A nanobody against a carrier domain from Hyphomicrobiales

Our target was a carrier domain-containing protein from Hyphomicrobiales, possibly just one domain of it.

Target sequence: MQQAEVQQAGASTGAAVEAGVADVVRRIAAQHDVRTEIGPNDSLVDCGMTSMAMVDLMLAIEAAFDVTIPQRELTPTNFQSIASLSALVARL

Its site was a largely nonpolar surface formed by helices and an adjoining loop, and the binder was a nanobody of 113 residues.

Starting binder: QVQLQESGGGLVQPGGSLRLSCAASGTDISDDDLGWYRQAPGKERELVASIEIDGDTNYAESVEGRFTISRDNVKNTLYLQMNSLKPEDTAMYYCRDYEYWSWGQGTQVTVSS

Structure prediction before any mutation:
Amino acid sequence: MQQAEVQQAGASTGAAVEAGVADVVRRIAAQHDVRTEIGPNDSLVDCGMTSMAMVDLMLAIEAAFDVTIPQRELTPTNFQSIASLSALVARL
Amino acid sequence: QVQLQESGGGLVQPGGSLRLSCAASGTDISDDDLGWYRQAPGKERELVASIEIDGDTNYAESVEGRFTISRDNVKNTLYLQMNSLKPEDTAMYYCRDYEYWSWGQGTQVTVSS
């Protein structure tokens, strides 16, 4: 992990990852009629993201970042918020 | 342990039909939202069809009118009836129970003249 732990390089990389994740989250939220005013630590479930929306989000993240999320990382904890999902993406 | 096993894929000519099955174990699908997804080579996995607990269905625009999602709660099995198949329907097909966070191995559908 290089974001918060390596401030010089990590700050730029971490900000880009979080901005990208936030953008994807808000697009999926809009597609599912969930409000797009979502802070980094807001619970996505509490914002109204359904289980179907979470699958759409999972697939959109893989496409946007050109990654494959291992099955053991597909968890409610990792998908709790923009921040937790950003941390997952950063370590893939 | 919840497991979903897709089957029913194969090689078919354009215009043909296939019925995909998804046998579930470790859960009762009658109370779950369910879906079919597909992934063509080099493409993102995409939603094909979904069916909600209350029986409401949704379809990708590219398959609407040709594909039908259904479930058999007695057999604990989800189905996808695929008619008027086109080469662009060629993909690995996956079923999904939205209460659980995993994918199965899928079943291959190949539409080729």

I number each chain sequentially, without an antibody scheme. All structures and binding effects here were computed, not measured, and may be mistaken.

At the start, the binder's CDR3 placed Y98 against target S51, M52 and V55, and W101 against target M54, M58, L74, T75, P76 and F79. From the framework, Y37 met target V55 and L59, R45 met L59, and E44 met A63. Framework W103 lay on target V55 and M58, with a backbone hydrogen bond to Q71. Every substitution was made in the binder, on the best design so far, which I call the baseline.

1. Once S50D and Y98G were introduced, the nanobody became a far weaker predicted binder. Its S50, in CDR2, had only grazed target M52, but Y98 had covered S51, M52 and V55. The variant had no reliable placement on the target. Glycine removed the whole ring, a plausible cause, although the new charge near M52 may also have mattered.

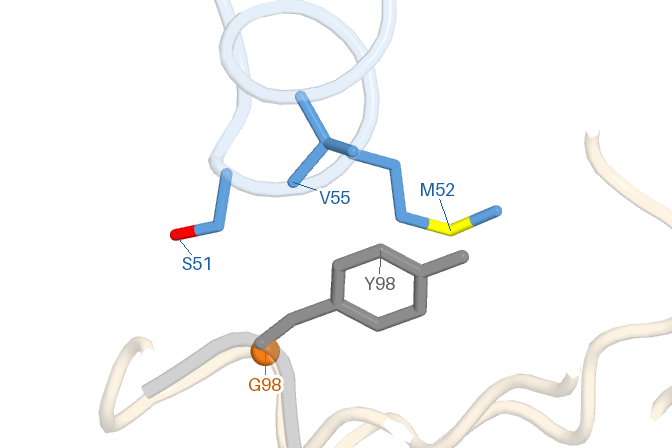
Y98G by target S51, M52 and V55, with the variant laid onto the earlier pose, the old side chain gray, the new residue orange and the target blue. These views use one predicted model apiece and draw its polar contacts as dashes; the text follows the consensus of the predictions, so the two can differ.

2. The binder bearing E52Q, T57I and Y100R was predicted to stick better than the baseline, and replaced it. None of the old residues had touched the target steadily, and only Q52 now brushed target M52. A neutral amide may have suited methionine better than a carboxylate, but so light a contact explained little.

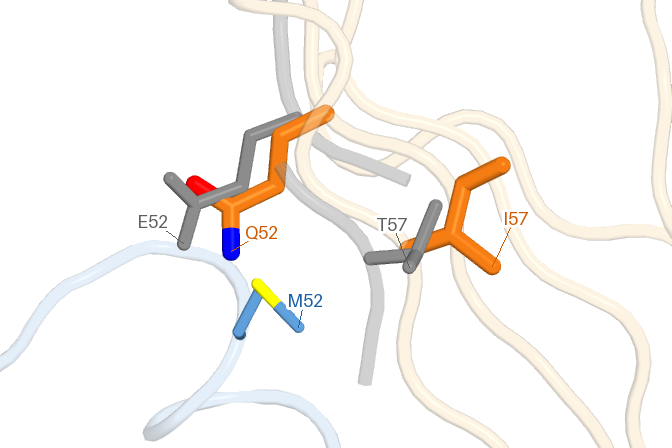
E52Q and T57I, shown with target M52.

3. The Y98R and S102L variant was expected to lose much of its affinity. Binder Y98 had rested on target S51, M52 and V55, while S102 had skimmed Q71, and now no dependable binding geometry emerged. Arginine brought charge to a mostly nonpolar patch, though I could not separate its effect from the leucine's.

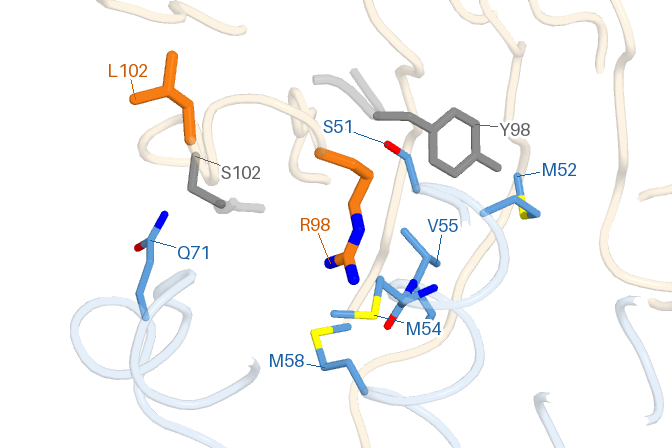
Y98R and S102L, with target S51, M52, M54, V55, M58 and Q71.

4. With Q52E, Y98F and E99D in place, modelled binding became far weaker, and the complex was uncertain. Phenylalanine kept the ring that had faced target S51, M52 and V55, losing only the hydroxyl. However, charge also returned beside target M52, and the acid that had grazed target S51 was shortened, so the hydroxyl's role remained open.

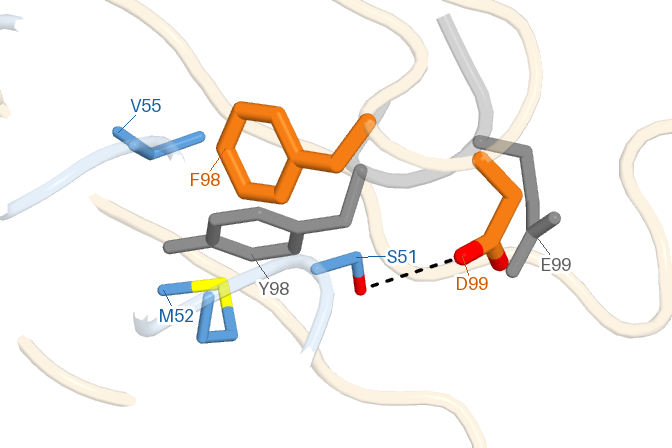
Y98F and E99D near target S51, M52 and V55.

5. Carrying Y98D, E99N and S102A, the binder stuck far worse than the baseline in the prediction, with no trustworthy pose. Binder E99 and S102 had made only glancing contact with target S51 and Q71. My suspicion fell on position 98, where a small acid, costly to strip of water, replaced a broad ring against target M52 and V55.

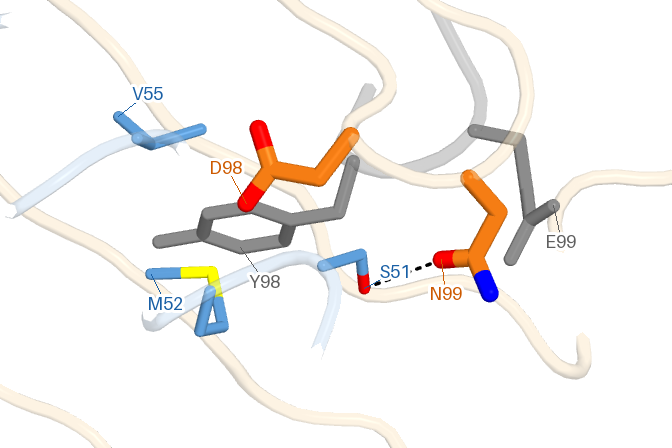
Y98D and E99N beside target S51, M52 and V55.

6. The N58Y and Y98F variant suffered a large loss of predicted affinity and could not be placed with confidence. Binder N58 had made no lasting contact, whereas Y98 had sat on target S51, M52 and V55. A second setback with phenylalanine suggested that the hydroxyl mattered, although no hydrogen bond had been identified for it and the bulky Y58 was another suspect.

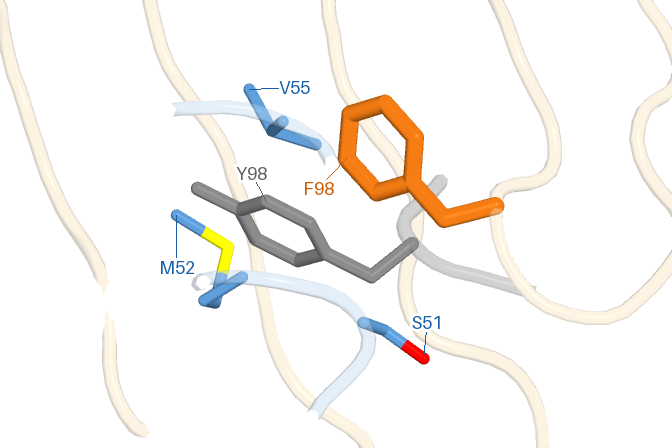
Y98F facing target S51, M52 and V55.

7. Once W101R and S102L went in, computed binding became far weaker, and no convincing complex formed. In the baseline, W101 had spread across target M54, L74, T75, P76 and F79, while S102 had hardly reached Q71. A flexible, charged arginine was probably a poor substitute for the flat indole, but the leucine could have contributed.

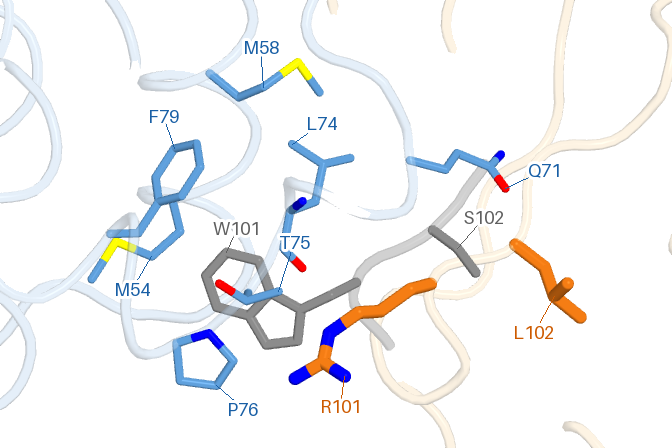
W101R and S102L, with target M54, M58, Q71, L74, T75, P76 and F79.

8. The binder with S50E and Q52S was predicted to hold on far worse than the baseline. E50 pressed against target M52, which serine had merely brushed, while binder S52 lost the glutamine's light touch there. Binder Y98 also came away from target S51. The added contact may have been unfavorable because it put a charge against a nonpolar side chain.

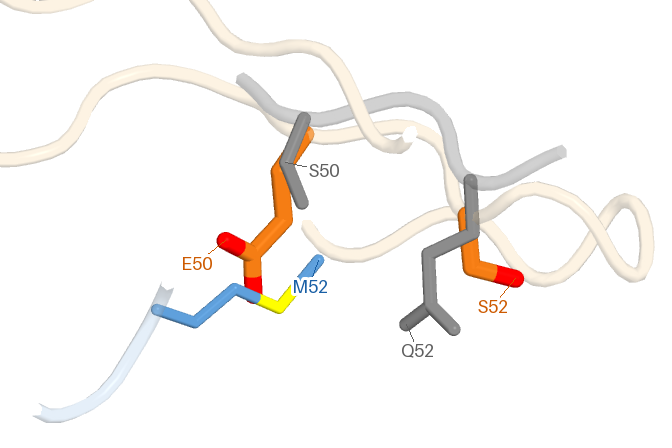
S50E and Q52S near target M52.

9. The S50L and Y98W variant was expected to shed a great deal of affinity, and its position on the target was unresolved. Both substitutions added nonpolar bulk around target M52, which binder S50 had grazed and Y98 had covered along with S51 and V55. I inferred that shape mattered here as well as greasiness, and that the pair may have crowded the site.

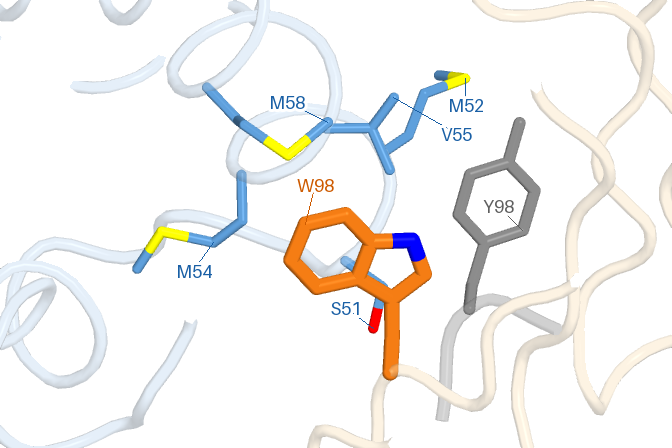
Y98W with target S51, M52, M54, V55 and M58.

10. After D56S, E99D and R100H were introduced, the nanobody became a weaker predicted binder. Its positions 56 and 100 had no stable contact before or after, and D99 skimmed target S51 just as E99 had. The contacts did not account for this loss.

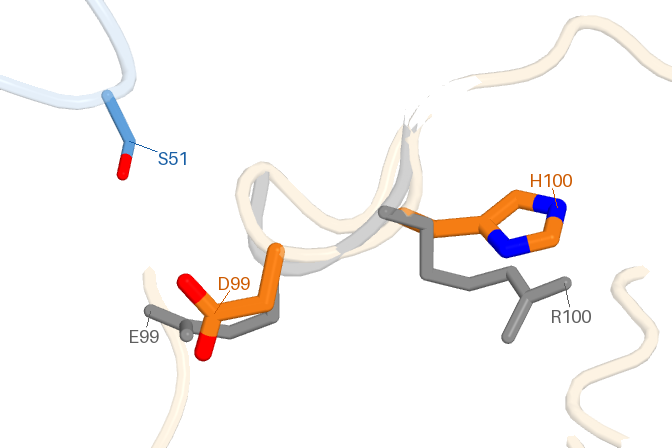
E99D and R100H, shown with target S51.

11. Bearing S50T, Y98L and S102T, the binder stuck far worse than the baseline in the model, without a credible pose. The serines had only brushed target M52 and Q71, so the larger change was at position 98. Leucine kept nonpolar character but may not have reproduced the tyrosine's fit over target S51, M52 and V55.

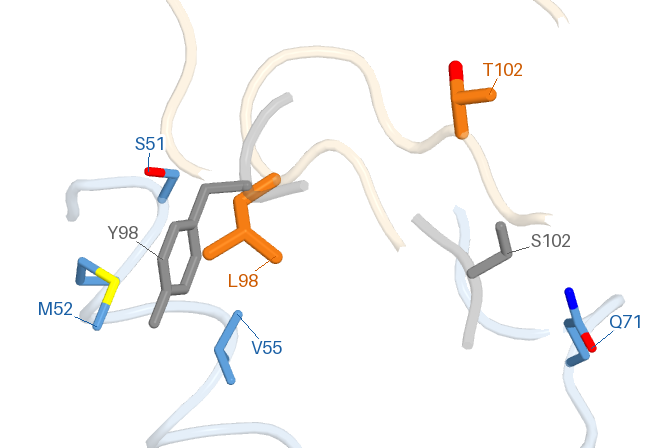
Y98L and S102T, with target S51, M52, V55 and Q71.

12. The R96P and Y98E variant lost predicted affinity heavily, and its binding mode was undetermined. Binder R96, at the base of CDR3, had lightly touched target V55 and M58. Proline could have distorted the backbone there, while glutamate brought charge to where Y98 had met target M52 and V55. Either might have been enough.

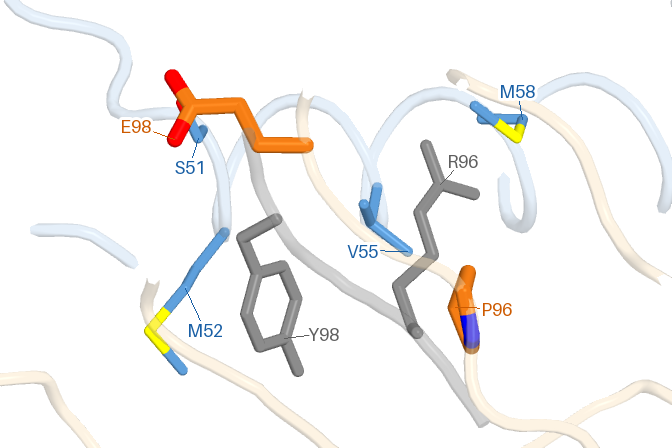
Y98E and R96P by target S51, M52, V55 and M58, with the variant laid onto the earlier pose.

13. Once R96I, Y98I and S102N were made, predicted binding became weaker. Binder I98 still lay on target S51, M52 and V55, but I96 and N102 lost their predecessors' faint contacts. The binder shifted, its D33 gaining a hydrogen bond to target S51 and its W103 leaving V55. Isoleucine could thus reach the tyrosine's partners, though this combination apparently fitted less well overall.

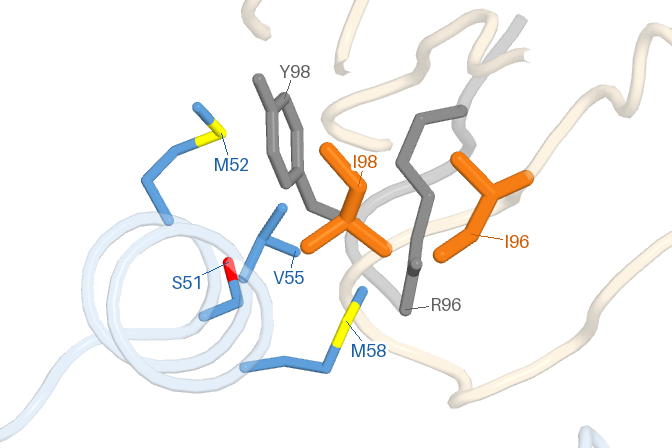
Y98I and R96I against target S51, M52, V55 and M58.

14. The binder bearing D56T and R96H was predicted to stick better than the baseline, and both substitutions were carried forward. Its position 56 still had no steady contact. Where R96 had only grazed target V55 and M58, H96 settled against V55. A compact, largely neutral ring plausibly suited valine better than a long cation did, though T56 may have helped indirectly.

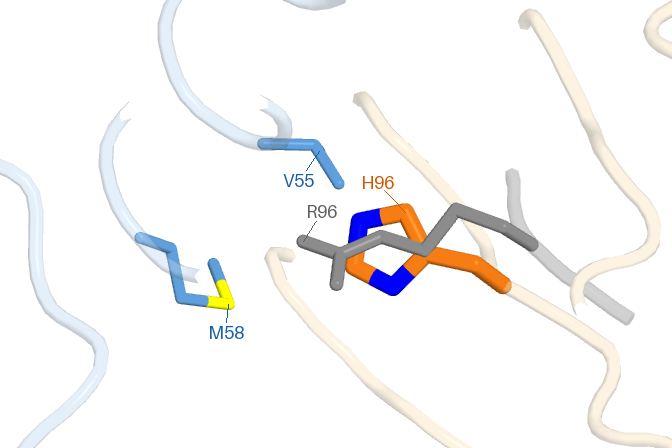
R96H near target V55 and M58.

15. The S50H and N58V variant was expected to keep about the affinity of the baseline, and was not adopted. Binder H50 made fuller contact with target M52 than serine had, while V58 gave up the slight touch that N58 by then made on the same methionine. The effects may have cancelled, or both may have been small.

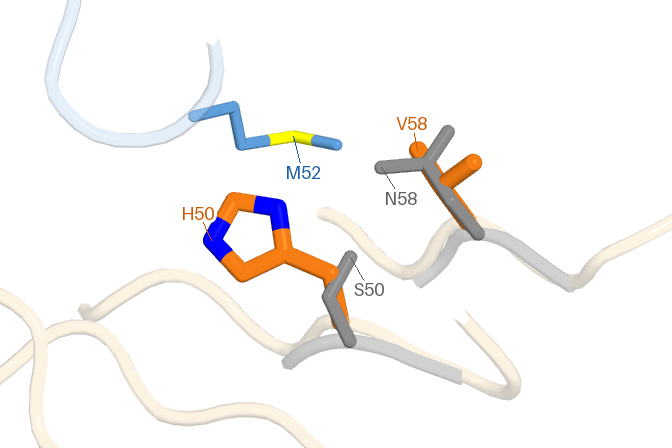
S50H and N58V around target M52.

16. With E99D and S102R introduced, the nanobody became a tighter predicted binder and the new baseline. Its position 99 made no steady contact in either form, but R102 lay against target Q71, which serine had scarcely reached. The longer side chain was the likelier explanation, though untested alone. Evidently D99, present in earlier losing variants, could be accommodated.

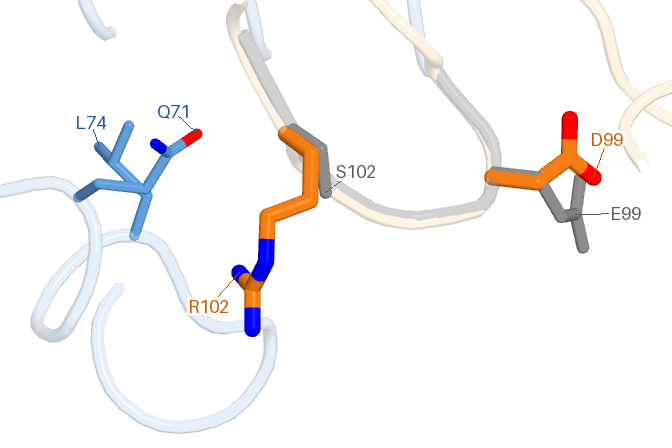
S102R and E99D, with target Q71 and L74.

17. The binder carrying Y98D and R102K stuck far worse than the baseline by prediction, and had no reliable pose. Lysine preserved the charge and much of the length of the arginine that had rested on target Q71. The more drastic substitution, and the more probable cause, was again aspartate in place of the ring on target S51, M52 and V55.

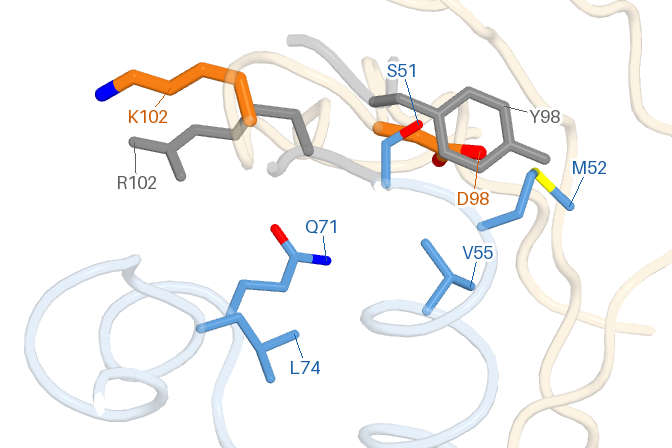
Y98D and R102K, with target S51, M52, V55, Q71 and L74.

18. The Q52H, H96Y and R102Y variant gained predicted affinity and became the baseline. Binder H52 rested on target M52, which glutamine had only brushed. Y96 kept target V55 and reached M58 as well, while Y102 maintained contact with Q71, suggesting that positive charge was unnecessary there. Binder Y37 lost target L59. Aromatic rings pack well against methionine, which may have outweighed that loss, but no single substitution could claim the gain.

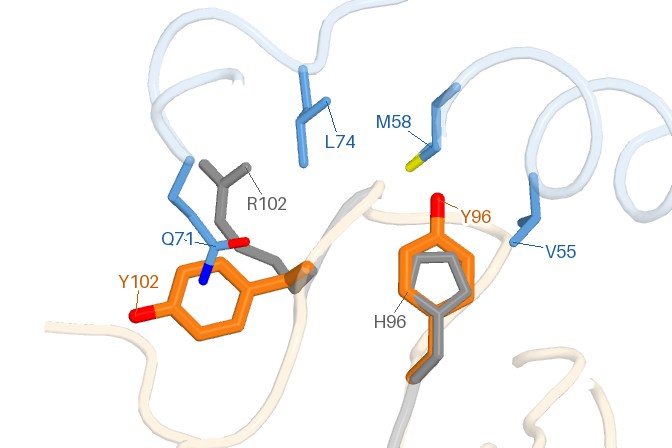
H96Y and R102Y, with target V55, M58, Q71 and L74.

19. Once S50N, Y98P and W101F were introduced, the nanobody became a far weaker predicted binder. Its N50 leaned more fully on target M52, but P98 lost that methionine, keeping S51 and V55. F101 retained target L74, T75, P76 and F79 and made a backbone hydrogen bond to Q71, yet lost M54 and M58. Binder D33 gained a hydrogen bond to target S51, and Y37 regained L59. These additions apparently could not compensate for the smaller rings' reduced coverage of the methionines.

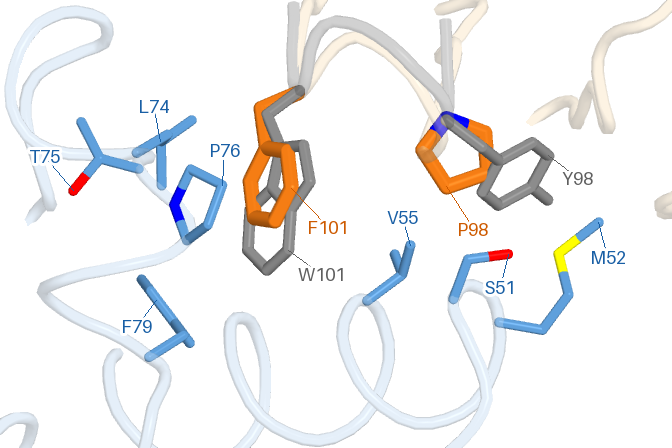
W101F and Y98P, with target S51, M52, V55, L74, T75, P76 and F79.

The best design overall was variant 18, which had a confidently modelled interface and was predicted to bind far better than the starting nanobody. It carried E52H, D56T, T57I, R96Y, E99D, Y100R and S102Y.

Final binder: QVQLQESGGGLVQPGGSLRLSCAASGTDISDDDLGWYRQAPGKERELVASIHIDGTINYAESVEGRFTISRDNVKNTLYLQMNSLKPEDTAMYYCYDYDRWYWGQGTQVTVSS

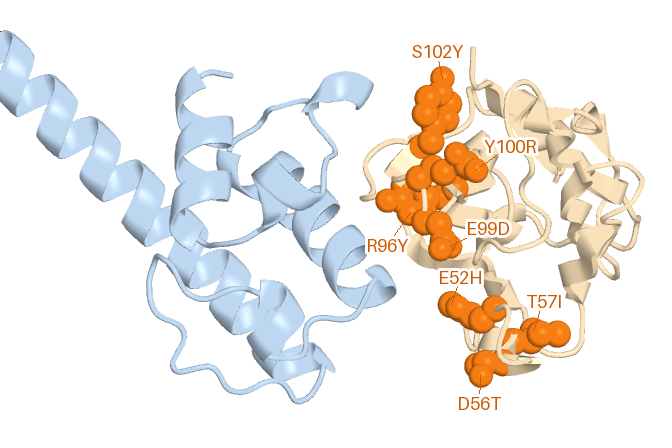
The whole final complex, with the target pale blue, the binder pale orange and the side chains that differ from the start as orange spheres.

So what did this target want? The predictions favored aromatic side chains over its methionine-rich surface. At the center were binder Y98, on target S51, M52 and V55, and binder W101, spanning target M54, M58, L74, T75, P76 and F79. Every variant that replaced either fared worse, even with another aromatic residue, although each also carried other substitutions. The framework supported them, with W103 on target V55 and M58 and hydrogen-bonded to Q71, Y37 on V55, R45 on L59 and E44 on A63.

Around that core, the predictions favored histidine at binder position 52 against target M52, a ring at 96 against V55 and, with tyrosine, M58, and a large side chain such as arginine or tyrosine at 102 against Q71. The substitutions at binder positions 56, 57, 99 and 100 came along without steady contacts, so their value remained unclear. The things to avoid, on this computed evidence, were replacing Y98 or W101, placing acids against target M52, and accepting new peripheral contacts at the cost of covering the nonpolar center.